Design review of a minibinder against dihydroneopterin aldolase

The surface covered by this 89-residue minibinder spanned strands, a helix and neighbouring loops of dihydroneopterin aldolase from Silvanigrellales. All structures were computed, and every gain, loss or tie in binding was a prediction, never a measurement.

Target sequence: MSAFPHNNKLLKKQEFCWIHITDLRVFLYLGANQYEEKIGQNLRLDVSLKIQLNDTNDKLENTVDYSYVCEYITEKIKELNKIKLLEFLAEQLLNSIGSKFPKIAAARIAIEKGYVPLHNFTGKIKIEAEKEFY

Starting binder: GDEDEDEDEDEDEDEVVYPSVEEIAEVFEEGFGGEPSAAAARRESKKNPALRRWSNAMYAGMPDAEAARHLVKAAKAHIEILEELRRRQ

Predicted structure:
């Protein structure tokens, strides 16, 4: 069947949805200074996944299991070390998500620090990154 | 649903000012009579309102046993940082 016709995705309209995972808490020993490396950081992640809706037929194997994505991210972070920048952490996670879940067309990650060790600072520090996959 | 939950959260998070590194270190230094332990670190972090707020933020969403292990490491590190700062003076 597929040996003769071209890729059939050209015959169907692409439809997408976004899955938003909010407030995923992770902890790791990383940072740009010795305090953050020694004390660790609690980070709040918001992860947005763009997936194709075509032909899911209400079956989990035909889509992305967001519970498994959460588990994957949590376990992946335990494997990461020697990371100093939140921007780099975001890049590593985005690349890993794209490689692990081929049905994800794009992803966005926001990372917010849970505690900022700056004198007289009561605000929040948050970075956002995104990547498209093919 | 704007009711506060009755679970170890007894402060308004929107107005919480976290203590400085030195303040945290001093509380831990004063609270330990010897080598920090998980039990001692948890007791000190719960007795002091500012330290309790800090520790709750640091270990949000973490199982208690895991949080306790990290808290001991954090307590030792804070005391070490305070000692280093004092040597520079």
């Amino acid at each position: 069947m597929s040996a003769f016709p071209h890729n059939n995705k050209l015959l169907k309209k692409q439809e997408f949805c976004w899955i938003h995972i909010t407030d995923l808490r992770v902890f790791l020993y990383l940072g740009a200074n010795q305090y953050e490396e020694k004390i660790g950081q609690n980070l709040r992640l918001d992860v947005s996944l763009k997936i194709q809706l075509n032909d899911t037929n209400d079956k989990l194997e035909n889509t992305v299991d967001y519970s498994y994505v959460c588990e994957y991210i949590t376990e992946k972070i335990k494997e990461l070390n020697k990371i100093k920048l939140l921007e780099f952490l975001a890049e590593q996670l985005l690349n890993s998500i794209g490689s692990k879940f081929p049905k994800i067309a794009a992803a966005r990650i926001a990372i917010e620090k849970g505690y900022v060790p700056l004198h007289n600072f009561t605000g929040k520090i948050k970075i956002e990154a995104e990547k498209e996959f093919y | 649903g704007d009711e506060d939950e009755d679970e170890d959260e007894d402060e308004d998070e929107d107005e919480v000012v976290y203590p400085s590194v030195e303040e945290i270190a001093e509380v831990f230094e004063e609270g330990f009579g010897g080598e920090p332990s998980a039990a001692a670190a948890r007791r000190e972090s719960k007795k002091n309102p500012a330290l309790r707020r800090w520790s709750n933020a640091m270990y949000a969403g973490m199982p208690d046993a895991e949080a306790a292990r990290h808290l001991v490491k954090a307590a030792k590190a804070h005391i070490e940082i305070l000692e280093e700062l004092r040597r520079r003076q």

Each candidate was compared with the parent sequence, the best design up to that point. All mutations were in the binder.

The first candidate combined V17A, V21I, M58Y and M62F. Val17 had grazed target Thr122, Val21 had packed against target Tyr35, Met58 had met target Asn42 and Tyr115, and Met62 had rested on target Phe27. The variant showed reduced predicted binding. Both new aromatics reached Phe27, but binder Tyr59 lost that ring and binder His70 lost target Tyr29, suggesting crowding.

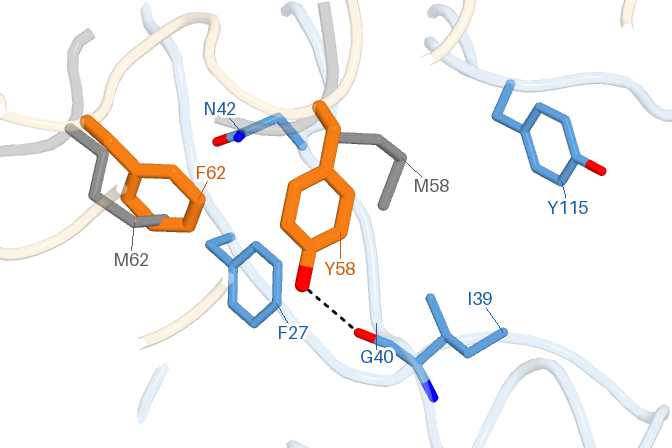
M58Y and M62F near target Phe27, Ile39 and Asn42, with old side chains gray, new ones orange and target residues blue. The close-ups each come from a single predicted structure, whose polar contacts are dashed; the text goes by what most predictions agree on, which may be fewer bonds.

Next came V17I, M58L, M62H and K73E, altering three of the same positions plus Lys73, which had lain against target Tyr29. The computed effect on binding was strongly negative. No reliable pose emerged, leaving the cause unclear.

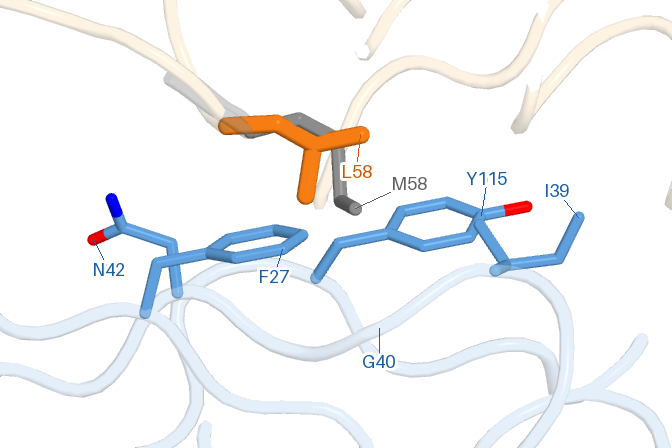
M58L overlaid on the parent pose, near target Phe27, Asn42 and Tyr115.

V17P and A57K changed a loop valine beside target Thr122 and a helical alanine that had brushed target Asn42 and Gly114. According to the model, the pair likely enhanced binding, and it became the parent sequence. Both new residues made only light contact, while binder Met58 gained target Phe27. Proline may have stiffened the loop, though neither mutation was tested alone.

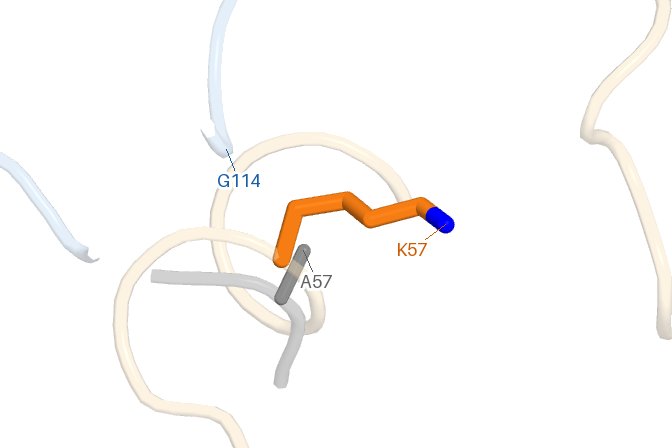
A57K beside target Gly114.

D14S, Y18H, M62L and A74D followed. Asp14 had made no lasting contact, while Tyr18, Met62 and Ala74 had packed against target Tyr115, Phe27 and Ile39, respectively. Carrying these, the binder was expected to attach less firmly. His18 added hydrogen bonds to the target backbone at Val116 and Gly123, but Asp74 traded Ile39 packing for a hydrogen bond to target Gly40. A charge on that hydrophobic patch may have outweighed the gains.

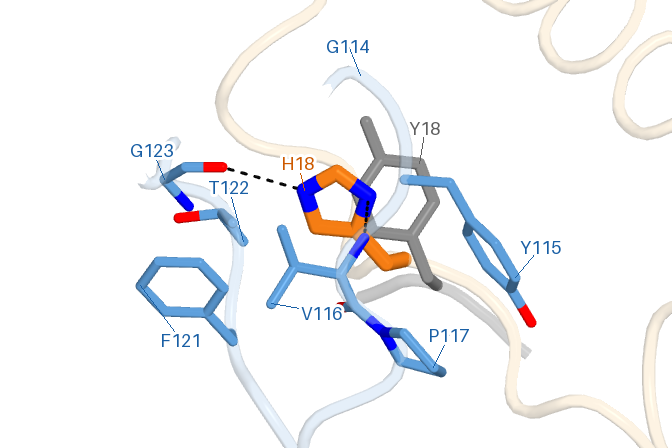
Y18H among target Tyr115, Val116, Phe121 and Gly123.

A60P and K73E replaced a loop alanine whose backbone had bonded to target Asn42, and the lysine on target Tyr29. Against the parent sequence, this candidate ranked far lower for predicted binding. Binder positions 58 and 60 both lost their hydrogen bonds to Asn42, plausibly because proline lacks an amide hydrogen and constrains the backbone. Glu73 also left Tyr29, so either mutation could have contributed.

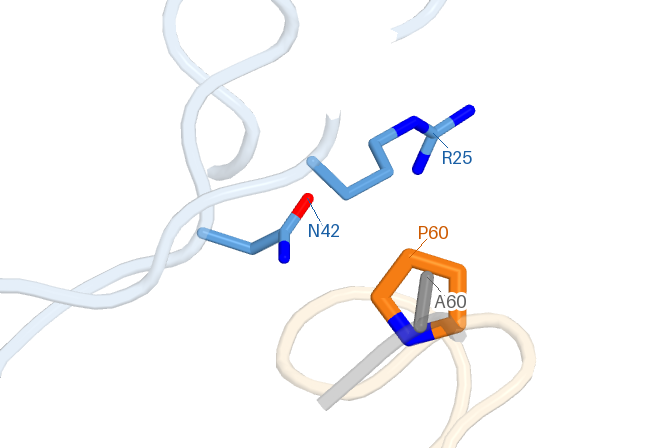
A60P near target Arg25 and Asn42.

Another candidate carried E15P, P17K, Y18F and S20R. Glu15 and Pro17 had skimmed target Thr122, Tyr18 had packed against target Tyr115, and Ser20 had lacked a steady partner. The substitutions were about neutral for predicted affinity and were not kept. Lys17 packed against Thr122 and Arg20 bonded to target His119, perhaps offsetting losses such as binder Trp54 leaving Tyr115.

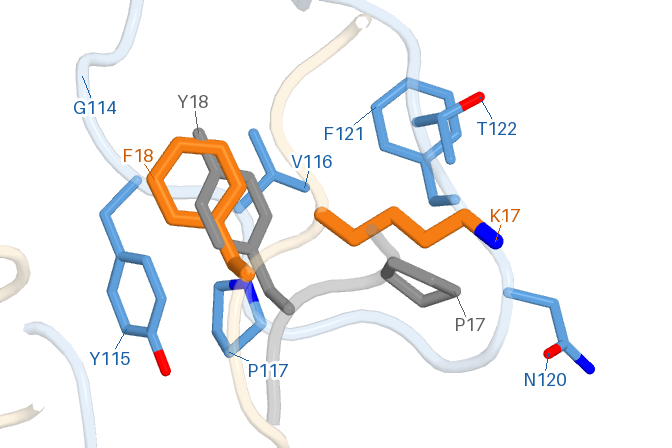
Y18F and P17K near target Gly114, Tyr115 and Thr122.

M58Y, M62W, K73F and I81Q altered both methionines on target Phe27, the lysine on target Tyr29 and an isoleucine grazing target Tyr35. The variant showed greatly reduced predicted binding. It had no dependable pose, though three larger rings may have overfilled the interface.

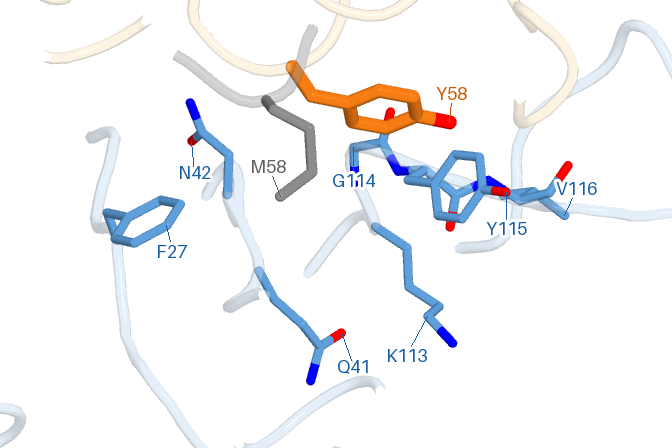
M58Y overlaid on the parent pose, near target Phe27, Asn42 and Tyr115.

Y18N alone replaced the loop tyrosine lying against target Tyr115. Its computed effect on binding was positive, making this the parent sequence. Asn18 kept Tyr115, added target Phe121 and hydrogen-bonded to the backbone of target Val116, while its own backbone paired with those of target Asn120 and Phe121. The small amide probably let the two loops close together and satisfy exposed backbone groups.

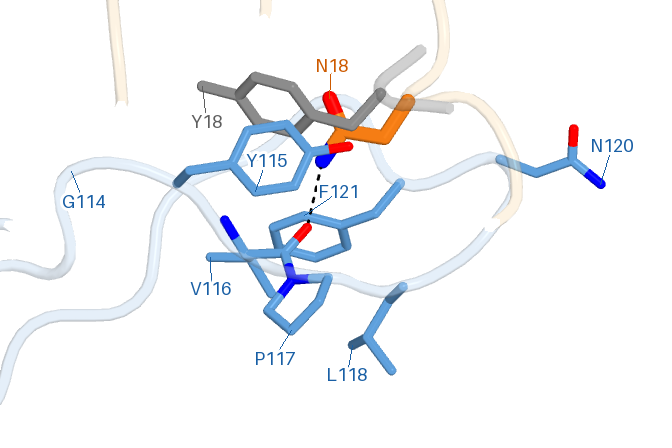
Y18N among target Tyr115, Val116, Asn120 and Phe121.

P19L, V21N, Y59F and H78F came together. Pro19 had brushed target Tyr115 and His119, while Val21, Tyr59 and His78 had packed against target Tyr35, Phe27 and Ile39, respectively. By the model's account, the set likely enhanced binding, and all four entered the parent sequence. Leu19 bonded through its backbone to Tyr115, Asn21 met target Pro117, and binder Glu23 gained a hydrogen bond to His119. The phenylalanines retained their predecessors' partners with less polar rings. Closer loop contact and more hydrophobic packing were both plausible causes.

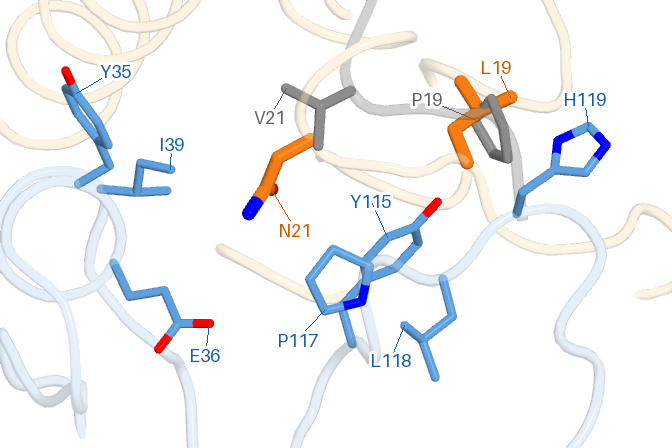
P19L and V21N near target Tyr35, Tyr115, Pro117 and His119.

W54Y changed a helical tryptophan packed against target Tyr115. With it, the binder was expected to attach less firmly. Tyr54 still met Tyr115, but binder Pro17 lost target Thr122 and binder Ala74 lost target Ile39. The broader indole may have helped seat the whole binder.

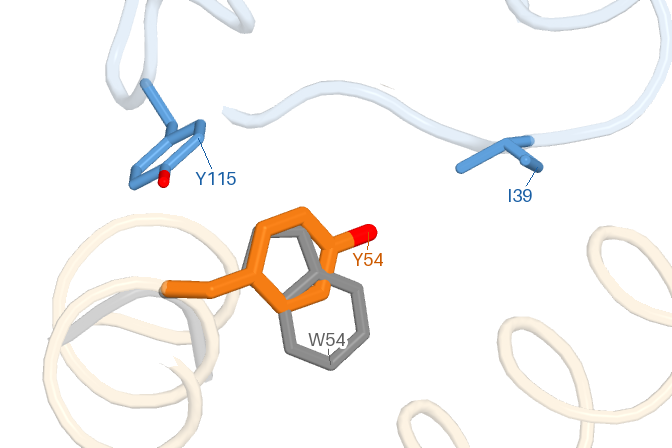
W54Y near target Ile39 and Tyr115.

E22Q and S45V changed two helical residues without steady target contacts. This candidate ranked about level with the parent sequence for predicted binding and was set aside. Gln22 only grazed target Tyr35 and Val45 found no partner, consistent with peripheral positions.

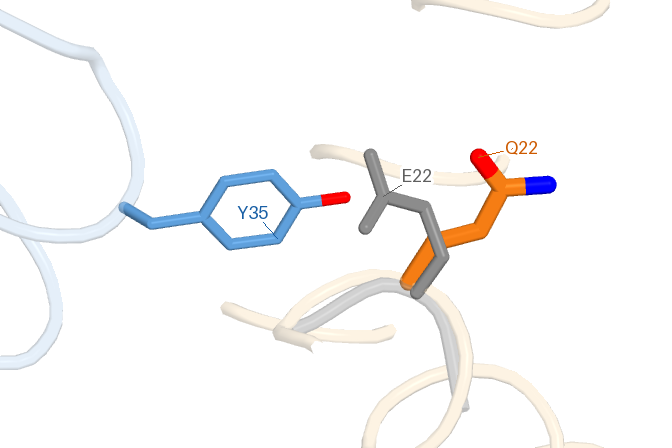
E22Q beside target Tyr35.

P17S, S20I, R53K and W54I were then combined. Pro17 had rested on target Asn120 and Thr122, Ser20 on target His119 and Trp54 on target Tyr115, which Arg53 had skimmed. The substitutions sharply reduced predicted affinity. No credible pose remained, though losing the indole was a possible cause, given W54Y.

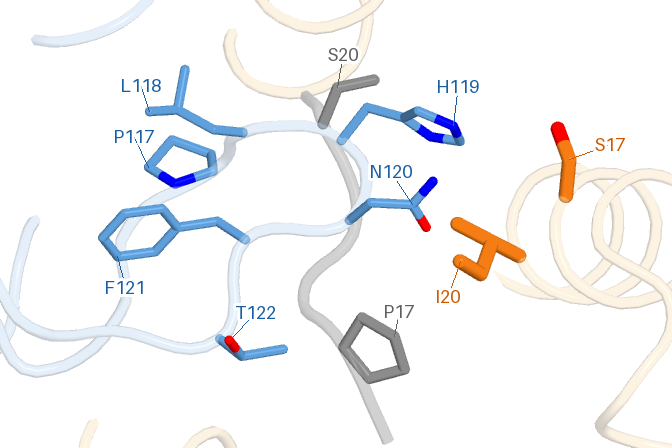
P17S and S20I overlaid on the parent pose, near target His119, Asn120 and Thr122.

The next set was S20Y, M62Y, H70M and A77W. Ser20 had touched target His119, Met62 target Phe27, His70 target Phe27 and Tyr29, and Ala77 target Lys38. The variant showed much weaker predicted binding. Its placement was uncertain, but large rings may not have fitted where serine and alanine had sat.

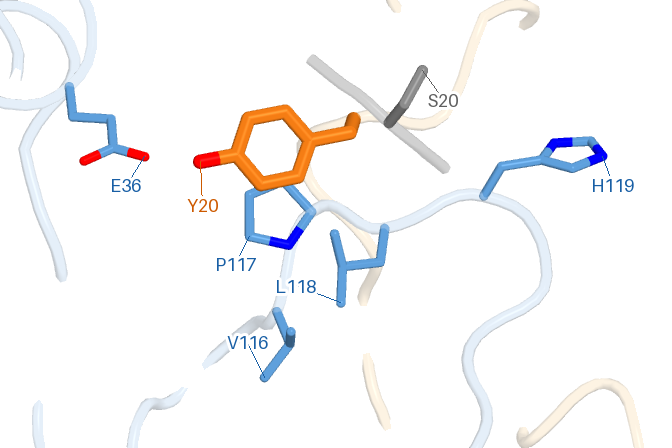
S20Y overlaid on the parent pose, near target Pro117 and His119.

H70K replaced the histidine that had packed against target Phe27 and Tyr29 and hydrogen-bonded to the latter. The computed effect on binding was roughly neutral, and the parent sequence stood. Lys70 kept only Phe27, suggesting that the bond to Tyr29 was dispensable.

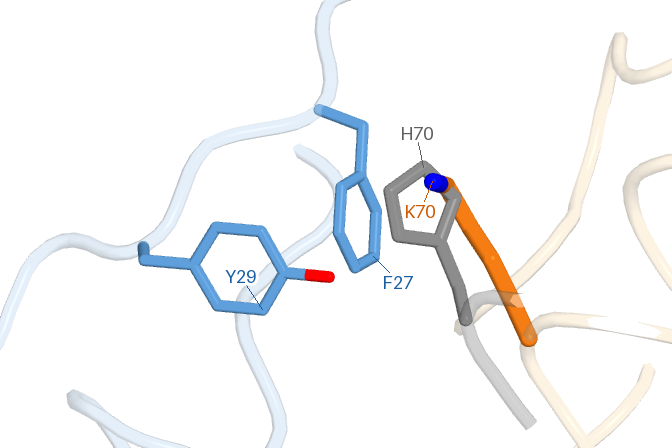
H70K beside target Phe27 and Tyr29.

K57Y and E80S changed a lysine by now packed against target Tyr115 and a glutamate with no stable partner. The model indicated that they likely diminished binding. Tyr57 added contacts with target Gly114 and Asn42, but binder Pro17 and Ser20 lost target Thr122 and His119. The ring may have displaced the binder's loop, although E80S could also have mattered.

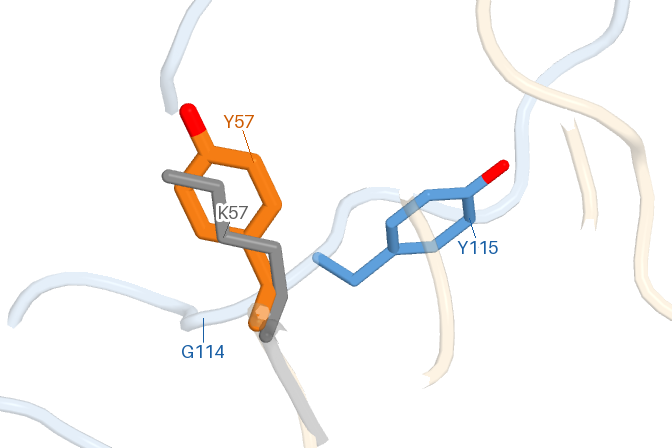
K57Y beside target Gly114 and Tyr115.

N18M, M58I, M62Y and I81G replaced the asparagine bonded to the target loop, the methionines on target Tyr115 and Phe27, and the isoleucine on target Tyr35. Carrying them, the binder was expected to attach far less firmly. No pose could be trusted, but methionine could not have reproduced the amide's hydrogen bonding, and glycine may have weakened its helix.

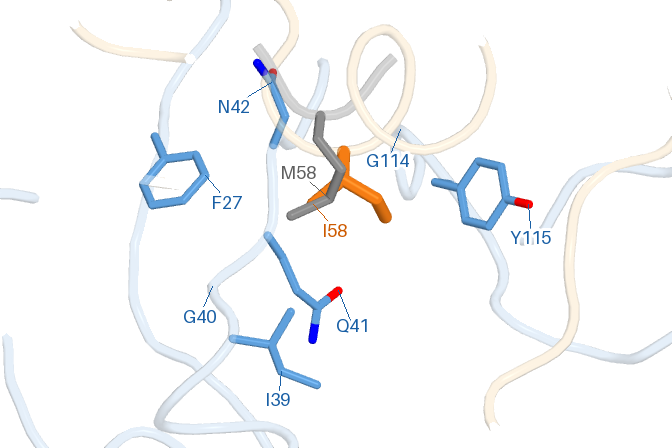
M58I overlaid on the parent pose, near target Gln41, Asn42 and Tyr115.

F59T and M62A shrank two residues packed against target Phe27. Compared with the parent sequence, the pair ranked far lower for predicted binding. The model found no convincing pose, probably because the short side chains left that ring poorly covered.

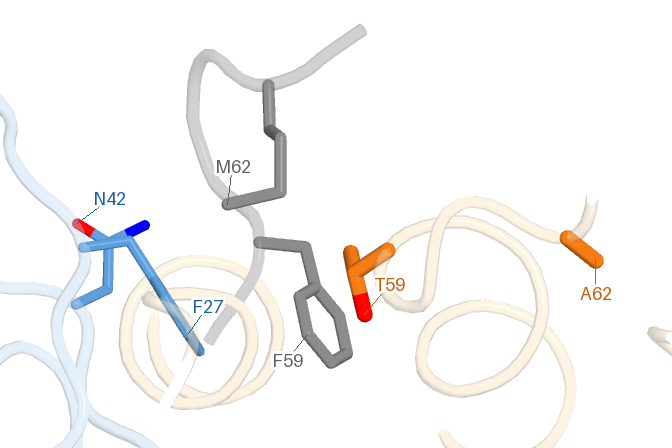
F59T and M62A overlaid on the parent pose, near target Phe27 and Asn42.

P17Y and A60L enlarged a proline on target Asn120 and Thr122 and an alanine that had met target Arg25 and bonded to target Asn42. The substitutions were about neutral for predicted affinity and were not adopted. Both kept their partners, and Leu60 preserved the backbone bond, suggesting that these loop positions had room to spare.

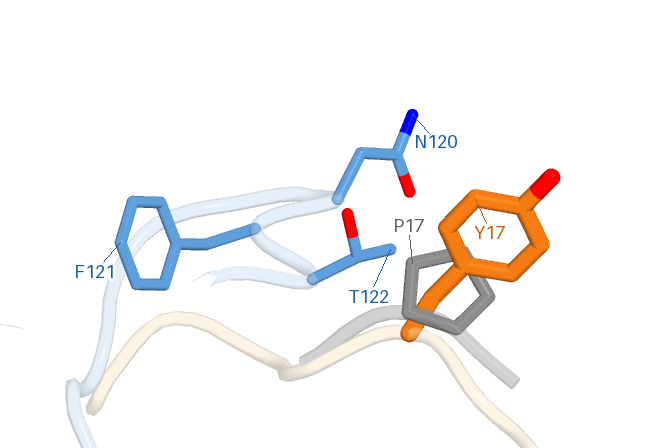
P17Y near target Asn120, Phe121 and Thr122.

The best design carried V17P, Y18N, P19L, V21N, A57K, Y59F and H78F. It ranked far above the starting binder for predicted binding, with a confidently modelled interface.

Final binder: GDEDEDEDEDEDEDEVPNLSNEEIAEVFEEGFGGEPSAAAARRESKKNPALRRWSNKMFAGMPDAEAARHLVKAAKAFIEILEELRRRQ

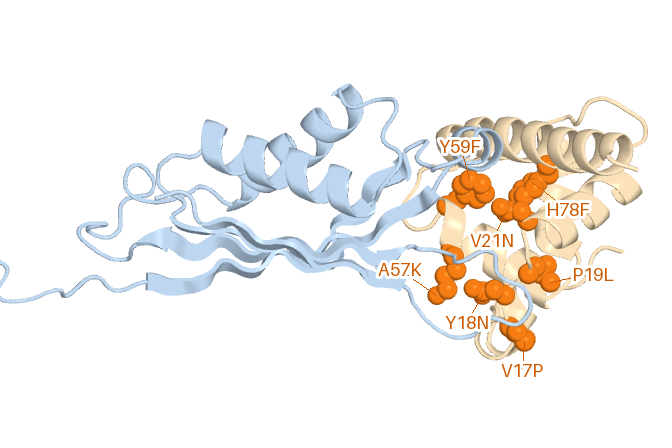
The final complex, with the target pale blue, the binder pale orange and side chains that differ from the start as orange spheres.

Along the target loop from Tyr115 to Thr122, the predictions favored close backbone pairing and a small hydrogen-bonding side chain at binder position 18, where asparagine gave the only isolated gain. Target Tyr115 was best served by tryptophan at binder position 54, alongside flexible Lys57 and Met58. Target Phe27 suited hydrophobic cover from binder Phe59 and Met62, while target Ile39 suited nonpolar Ala74 and Phe78. Target Asn42 called for backbone hydrogen bonds from binder positions 58 and 60. Binder positions 17, 22, 45 and 70 appeared more tolerant.

The predictions argued against shrinking binder Trp54, or Phe59 and Met62 together. Proline at binder position 60, acids at 73 or 74, and any replacement of Met58 or Met62 appeared only in candidates predicted to bind more weakly, though always with other mutations, so these remained cautions rather than isolated effects.